Client: I have an antibody Fv designed against an ATP-cone domain-containing protein from Clostridium. How does it sit?

The target: MNIIKKTGRIEEFQTSKIRQSLLSASQEATEPLSDAELKLIEKEINNILSKLNKTETSSYEVFAICLNVLKELGFKAICKSYLEGSISF

The starting design: VH: EVQLVESGGGLVQPGGSLKLSCAASGFTFSRYVYNWVRQAPGKGLEWVARIFMYSDRDDTYYADSVKDRFTISRDDSKNTAYLQMNNLKTEDTAVYYCARPLGNGGREIKYWGQGTLVTVSS VL: QTVVTQEPSLTVSPGGTVTLTCGSSTGAVTAGHLANWVQQKPGQAPRGLIGSTNNRLSGTPARFSGSLLGGKAALTLSGVQPEDEAEYYCLLRDNIIWVFGGGTKLTVL

Computed backbone of the complex, before any changes:
């Protein structure tokens, strides 16, 4: 599956590329994600993407999927940090 | 109603094996992390093992006291979690509880079964 | 091996306030330890009360509150009821494993 970046550039999407952002958000929330929890989040993201039956996604769609996965898994503080880290208020 | 029912406990000699089952109902089994926790008679609780959803063998975790002797597994098609216990020792004598979190990601232990007794004795 | 330490027993009068504590042999307890509190009454299966330090789980009465206090996890009961007489276990995340404390027997008289 390919991803359309904010710049319009097209790349091959890899869930590993968001791993550092997730880890950073969890550290900022003071509730660090373990490797097992990161693997669970990546599996859930890939599962959702596969069910969309698409060959392309966008950085915005992946971000929304990540937020939803964090919320559904009960990682509320991390979800808030992940959102705040991406949006200036 | 969330229900967890353990079975498979019993009397076994040291060095023997048992397989415990945790049958779940009242919720979507496949969406949760599962834990085994044990309590020796008259003692406190001890966390034993954890298995994450989307399980493969890399998503299992064990207390040092049982590592390499116990194996946690799950069969989502049967709504059942398992604990295979090998090379049992007298110190493994306990009531074994199956437990499930409130949230899907497993950062708490909310719901418990009634437990199954394992006695390891000559 | 991490040891999680709790008071062995505490006594409180009905309507009173009591605080149970939970310390770790590895240092101060932080939010990252994701402290849980579990209640067990005699002859019964345990039940979860609090997770992630201060999050009351569904069905937990409002008189139970969780916090961090002086480098320990703390469970405070305000307006204690006779039915709160039980053993209370603290559970901490130590890296990838979970470690229970020895339990605090709370007596209400």
């Amino acid at each position: 599956m390919n991803i359309i970046k904010k710049t319009g550039r097209i790349e091959e999407f890899q869930t590993s590329k968001i791993r550092q952002s997730l880890l950073s958000a969890s550290q900022e929330a003071t509730e660090p994600l373990s490797d097992a929890e990161l693997k669970l989040i990546e599996k859930e993201i890939n599962n959702i993407l596969s069910k969309l039956n698409k060959t392309e996604t966008s950085s915005y769609e992946v971000f929304a999927i990540c937020l939803n996965v964090l919320k559904e898994l009960g990682f509320k503080a991390i979800c808030k940090s992940y959102l705040e880290g991406s949006i200036s208020f | 109603e969330v229900q967890l029912v353990e079975s498979g406990g019993g009397l076994v000699q040291p060095g023997g094996s048992l397989k415990l089952s945790c049958a779940a109902s009242g919720f979507t089994f496949s969406r949760y992390v599962y834990n085994w926790v044990r309590q020796a008679p008259g003692k406190g609780l001890e966390w034993v093992a954890r298995i994450f959803m989307y399980s493969d063998r890399d998503d299992t975790y064990y207390a040092d006291s049982v590592k390499d002797r116990f194996t946690i597994s799950r069969d989502d098609s049967k709504n059942t979690a398992y604990l295979q216990m090998n090379n049992l020792k007298t110190e493994d004598t306990a009531v074994y509880y199956c437990a499930r979190p409130l949230g899907n990601g497993g950062r708490e232990i909310k719901y418990w079964g009634q437990g199954t007794l394992v006695t390891v004795s000559s | 091996q991490t040891v999680v330490t709790q008071e062995p027993s505490l006594t409180v009068s009905p309507g009173g306030t009591v605080t149970l504590t939970c310390g770790s042999s590895t240092g101060a307890v932080t939010a990252g330890h994701l402290a849980n509190w579990v209640q067990q009454k005699p002859g019964q299966a345990p039940r979860g009360l609090i997770g992630s330090t201060n999050n009351r789980l569904s069905g937990t009465p409002a008189r139970f509150s969780g916090s961090l206090l002086g480098g320990k996890a703390a469970l405070t009961l305000s307006g204690v009821q006779p039915e709160d007489e039980a053993e209370y276990y603290c559970l901490l995340r130590d890296n990838i494993i979970w470690v229970f404390g020895g339990g605090t027997k709370l007596t209400v008289l």

Consultant: Nothing here is measured in a lab: both the structures and the effects of mutations are computational predictions. Numbering runs sequentially along each chain rather than following an antibody scheme.

Heavy F52, M53 and Y54 in CDR-H2 lie against a target helix around L40, while heavy D56 and D59 pair with its lysines. Heavy R31, N104 and G105 meet target E72 and L73. Heavy R107 and light G32, L34 and R93 engage the target stretch from T30 to E37. This is our first template, the running best on which each design is built and against which it is judged.

Client: What does heavy F52→V do?

Consultant: It is predicted to bind far worse. The phenylalanine rests on target A36 and L40, and valine is probably too short to cover that hydrophobic patch. This design has no reliable pose to inspect.

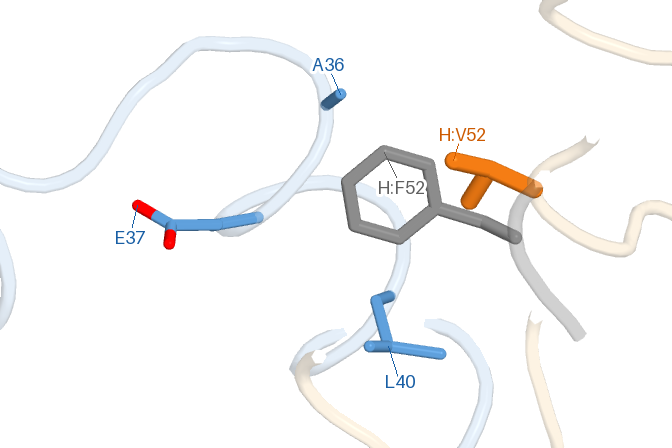
Heavy F52→V near target A36, E37 and L40, with the old side chain gray, the new one orange and target residues blue. The close-ups each come from a single predicted structure, whose polar contacts are dashed; the text goes by what most predictions agree on, which may be fewer bonds.

Client: And heavy Y54→R + light L34→F?

Consultant: The pair underperforms in silico. In the template, heavy Y54 lies along target L40, K43 and E44, hydrogen-bonding to E44, and light L34 touches target E31. The new contacts are uncertain, and either mutation could be responsible.

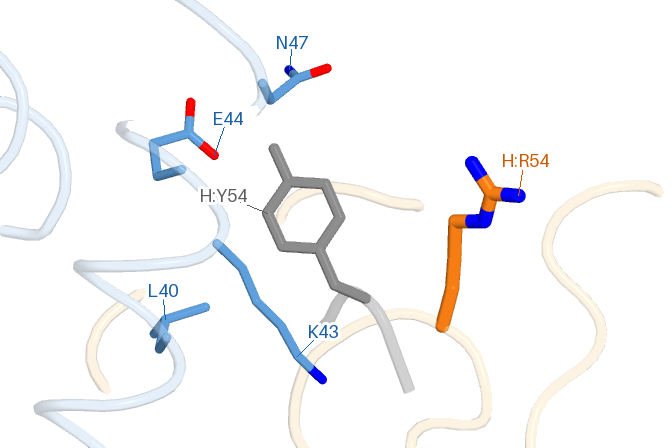
Heavy Y54→R, laid onto the template's pose, near target L40, K43 and E44.

Client: How about heavy G105→I?

Consultant: It is expected to hurt. This CDR-H3 glycine shares a backbone-to-backbone hydrogen bond with target L73. A branched side chain may hinder that close approach, though the design cannot be placed with confidence.

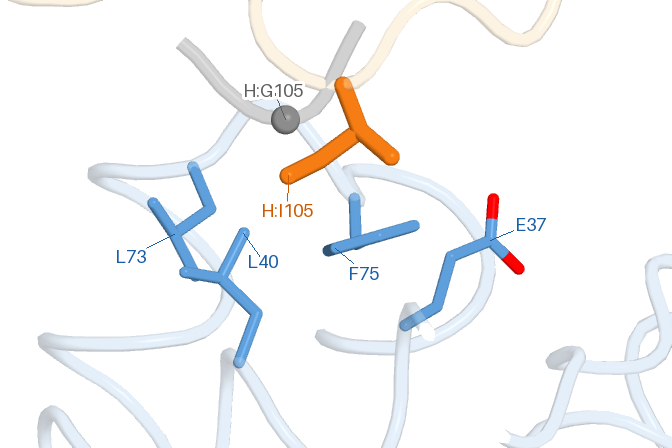
Heavy G105→I beside target L40, L73 and F75.

Client: What about heavy R107→K + light A31→F?

Consultant: That scores far below the template. Heavy R107 forms salt bridges with target E31 and E37, hydrogen-bonds to the backbone of E31 and P32, and leans on F75. Light A31 only grazes target T30 and E31. Lysine keeps the charge but probably cannot reproduce arginine's fan of hydrogen bonds. With two mutations and no dependable pose, the cause stays open.

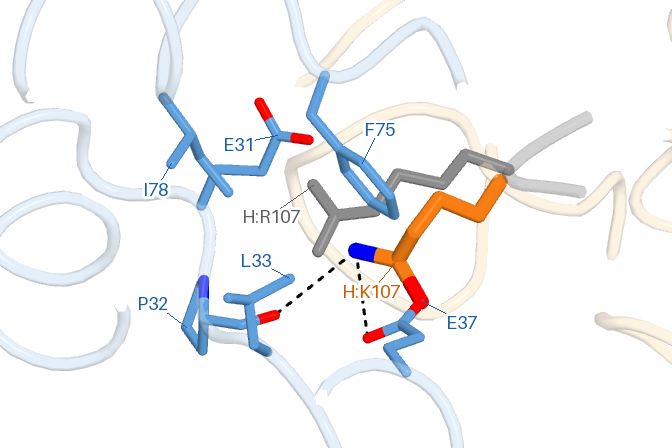
Heavy R107→K among target E31, P32, E37 and F75.

Client: What happens with heavy Y34→M + heavy N104→P?

Consultant: This design comes out ahead in the prediction and becomes the template. Heavy N104 touches target L73, whereas the proline reaches both E72 and L73 and may stiffen CDR-H3. Neither residue at heavy 34 makes lasting contact with the target, but an indirect effect is possible, so the credit belongs to the pair.

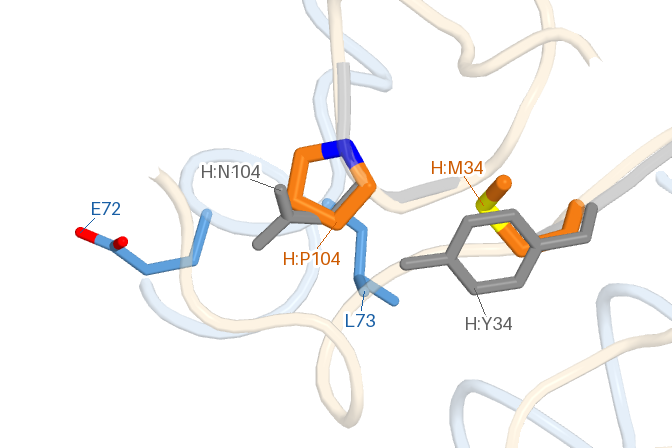
Heavy N104→P and heavy Y34→M, with target E72 and L73.

Client: And heavy Y54→E + heavy D58→N?

Consultant: It is predicted to bind worse. The glutamate gains a salt bridge to target K43 but gives up tyrosine's contact with L40 and hydrogen bond to E44. Heavy 58 loses a faint touch on target K39. Elsewhere, heavy F52 leaves target L40 and heavy P104 leaves target E72. One new charge pair seems too little compensation.

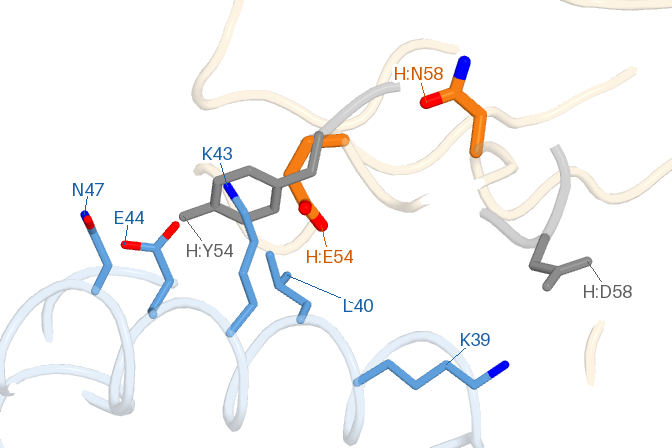
Heavy Y54→E and heavy D58→N near target K39, L40, K43 and E44.

Client: How does heavy D58→S + light R93→F fare?

Consultant: It falls far behind in the prediction, with no trustworthy pose. Light R93 in CDR-L3 pairs with target E37 and hydrogen-bonds to the backbone of P32, and phenylalanine's ring can do neither. Heavy D58 merely brushes target K39, so the light mutation is the likelier cause.

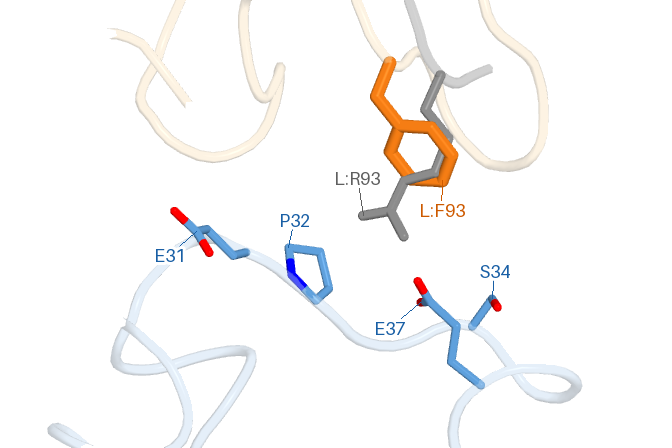
Light R93→F beside target P32, S34 and E37.

Client: What of light L34→R + light S52→R?

Consultant: They are expected to hurt badly. Light L34 rests against target E31, which light S52 just skims. Arginines might seem suited to a glutamate, but heavy R107 already pairs with it, and two more could crowd the site with bulk and positive charge. The modelled pose is too uncertain to confirm that.

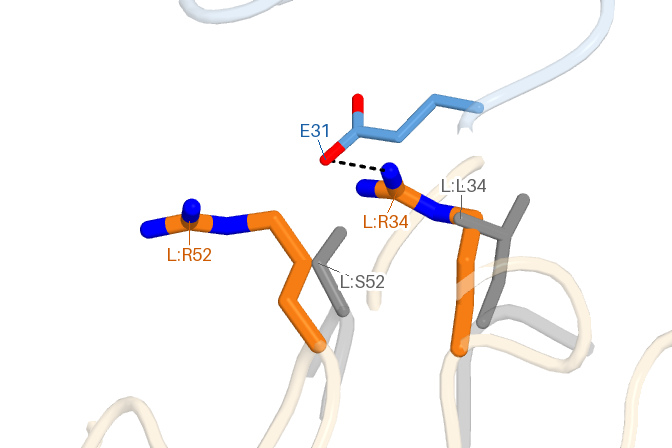
Light L34→R and light S52→R around target E31.

Client: And heavy G105→A?

Consultant: It scores below the template. Alanine keeps the backbone bond to target L73 and adds contact with F75, while heavy R107 gains packing against target E31. However, heavy Y54 loses target K43 and heavy P104 loses target E72. Even a methyl group here appears to shift the wider fit.

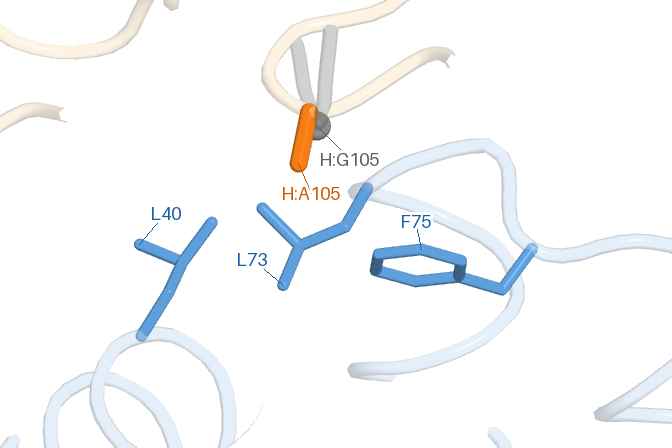
Heavy G105→A beside target L40, L73 and F75.

Client: What about heavy R107→E + light L34→H?

Consultant: That design is predicted to bind far worse. It puts a negative charge where arginine bridges target E31 and E37, so repulsion is plausible. The histidine also replaces a leucine that touches E31. No convincing pose emerges, and the two effects cannot be separated.

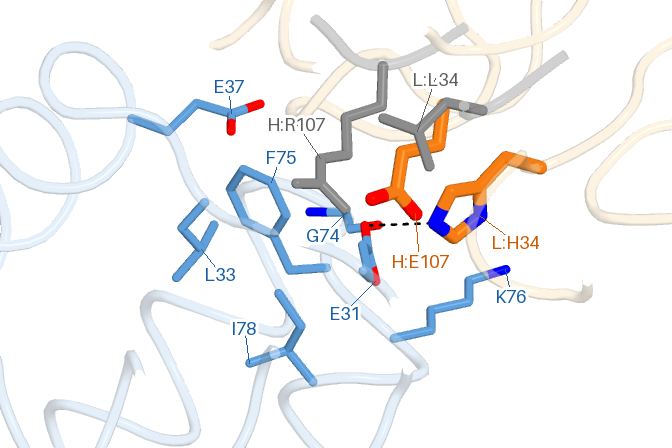
Heavy R107→E and light L34→H near target E31, E37 and F75.

Client: What does light I96→D do?

Consultant: It outperforms the template in silico and is carried forward. The isoleucine in CDR-L3 has no consistent target contact. Aspartate hydrogen-bonds to target S34 and the backbone of A36, and packs against A36 too. This is the start of a helix, where exposed backbone NH groups typically welcome a carboxylate. Elsewhere, light A31 settles onto target T30, and heavy F52 loses a contact with target E37.

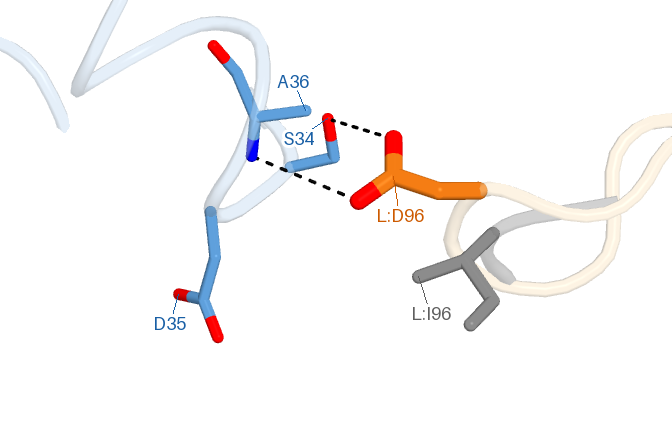
Light I96→D beside target S34, D35 and A36.

Client: How about heavy R107→M + light A31→Q?

Consultant: It underperforms in silico by a wide margin. Methionine still touches target F75 but loses all of arginine's salt bridges and hydrogen bonds. The glutamine keeps contact with target T30 and adds packing and a hydrogen bond with E31, which apparently cannot replace that network.

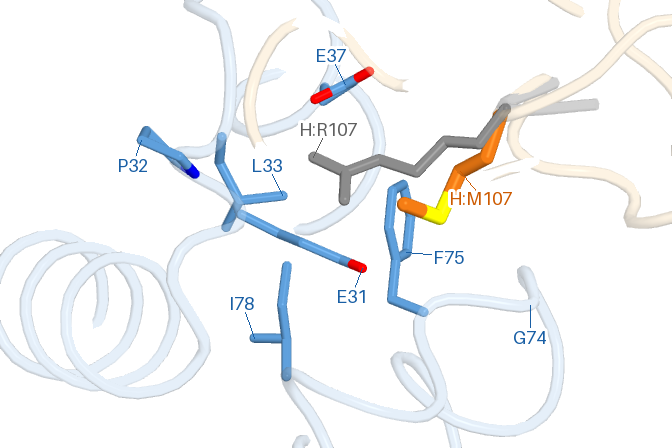
Heavy R107→M among target E31, P32, E37 and F75.

Client: And heavy M53→L + heavy D59→N?

Consultant: The prediction is about level, so the template stays. Leucine covers target L40 as methionine does. Asparagine trades salt bridges with target K39 and K43 for a hydrogen bond to the A36 backbone and packing against A36 and K39. Both swaps may be tolerated, or their effects may cancel.

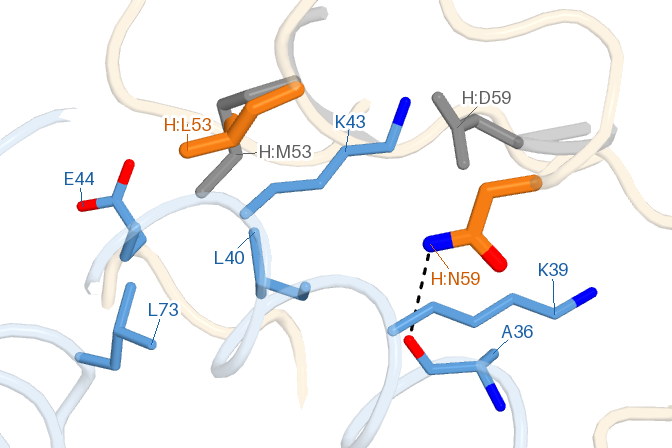
Heavy D59→N and heavy M53→L near target A36, K39, L40 and K43.

Client: What happens with heavy R31→Y + heavy G105→M?

Consultant: The pair scores far below the template. Tyrosine cannot keep heavy R31's salt bridge to target E72, and methionine adds bulk where glycine meets the backbone of target L73. Either could matter, but their new positions are not reliably modelled.

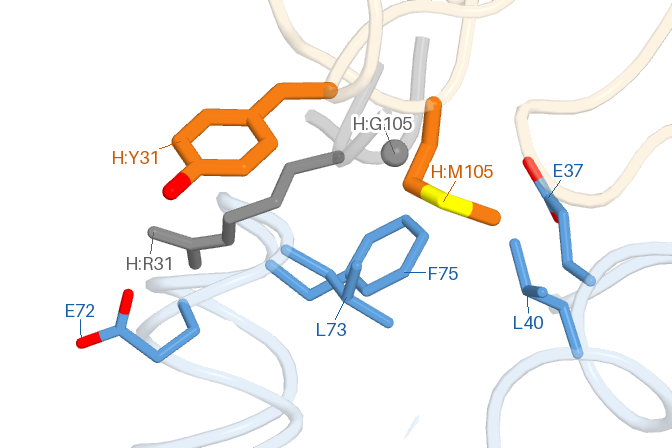
Heavy G105→M and heavy R31→Y near target E72, L73 and F75.

Client: And heavy R31→G + heavy F52→L?

Consultant: Predicted binding is much worse. The salt bridge to target E72 goes, and leucine touches target A36 but not L40. Light A31, G32 and L34 also lose their hold on target T30 and E31, suggesting that the disturbance spreads across the interface.

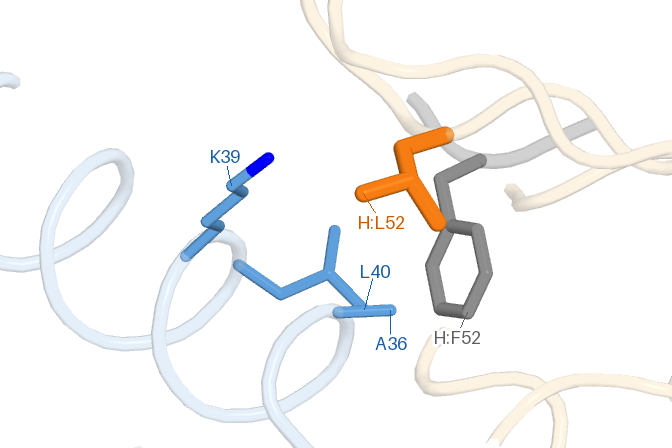
Heavy F52→L beside target A36, K39 and L40.

Client: How does heavy R31→N + heavy G105→L do?

Consultant: It comes out far behind in the prediction. Asparagine loses the salt bridge to target E72, and leucine packs against target L73 and F75 without glycine's backbone bond. Light N95 and D96 gain hydrogen bonds to target D35, but heavy P104 leaves target L73, and light A31 and G32 leave target T30. The binder seems to shift to accommodate the changes.

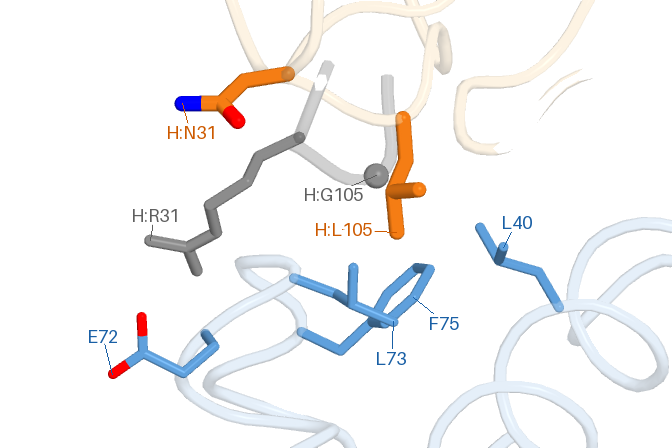
Heavy G105→L and heavy R31→N near target E72, L73 and F75.

Client: What about heavy R57→P + light A31→T?

Consultant: Together they are expected to help, and both join the template. Threonine keeps alanine's packing against target T30 and adds hydrogen bonds to its side chain and backbone. Heavy 57 has no lasting target contact before or after, though proline might steady CDR-H2. Neither mutation can be credited alone.

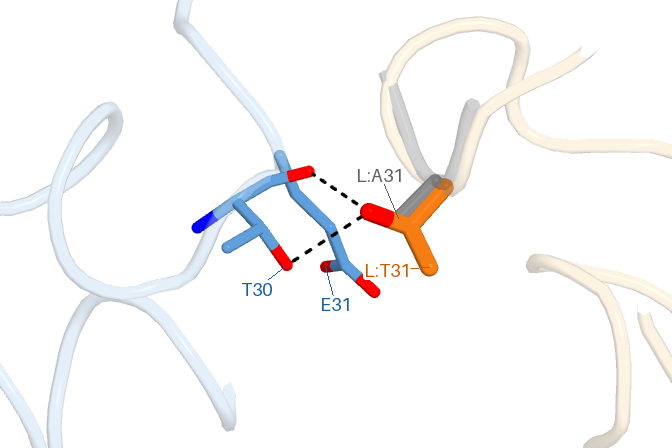
Light A31→T beside target T30 and E31.

Client: Which design ranks highest overall?

Consultant: The one carrying heavy Y34→M + heavy R57→P + heavy N104→P + light A31→T + light I96→D. It is predicted to bind far better than the start, with a confidently modelled interface.

Its sequence: VH: EVQLVESGGGLVQPGGSLKLSCAASGFTFSRYVMNWVRQAPGKGLEWVARIFMYSDPDDTYYADSVKDRFTISRDDSKNTAYLQMNNLKTEDTAVYYCARPLGPGGREIKYWGQGTLVTVSS VL: QTVVTQEPSLTVSPGGTVTLTCGSSTGAVTTGHLANWVQQKPGQAPRGLIGSTNNRLSGTPARFSGSLLGGKAALTLSGVQPEDEAEYYCLLRDNDIWVFGGGTKLTVL

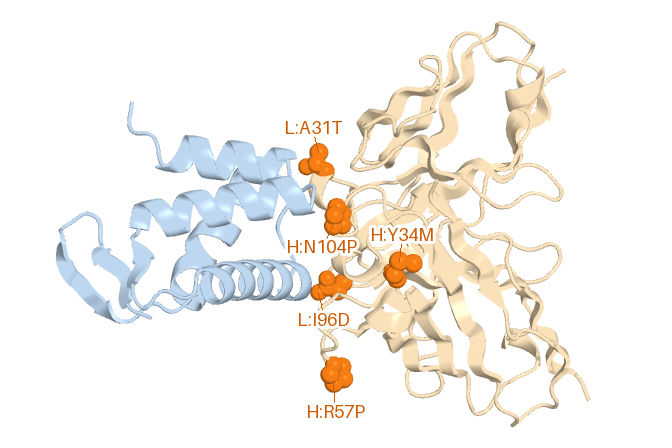
The final complex, with the target pale blue, the binder pale orange and side chains that differ from the start as orange spheres.

Client: So what does this target want from a binder?

Consultant: The predictions favor arginines at heavy 107 and light 93, which serve both the acidic patch at target E31 and E37 and the nearby backbone. On the helix around target L40, they favor aromatic rings at heavy 52 and 54, with a hydrophobic residue at heavy 53. Against target L73, they prefer glycine at heavy 105.

Short hydrogen-bonding side chains suit the light chain: aspartate at light 96 for target S34 and A36, and probably threonine at light 31 for target T30. Prolines at heavy 57 and 104 and methionine at heavy 34 also belong to favored designs. Only heavy 52, heavy 105 and light 96 are varied alone, so the other preferences are less certain.

The predictions argue against shrinking heavy F52, adding a side chain at heavy 105, replacing either central arginine, or trading the packing of heavy Y54 and light L34 for charge.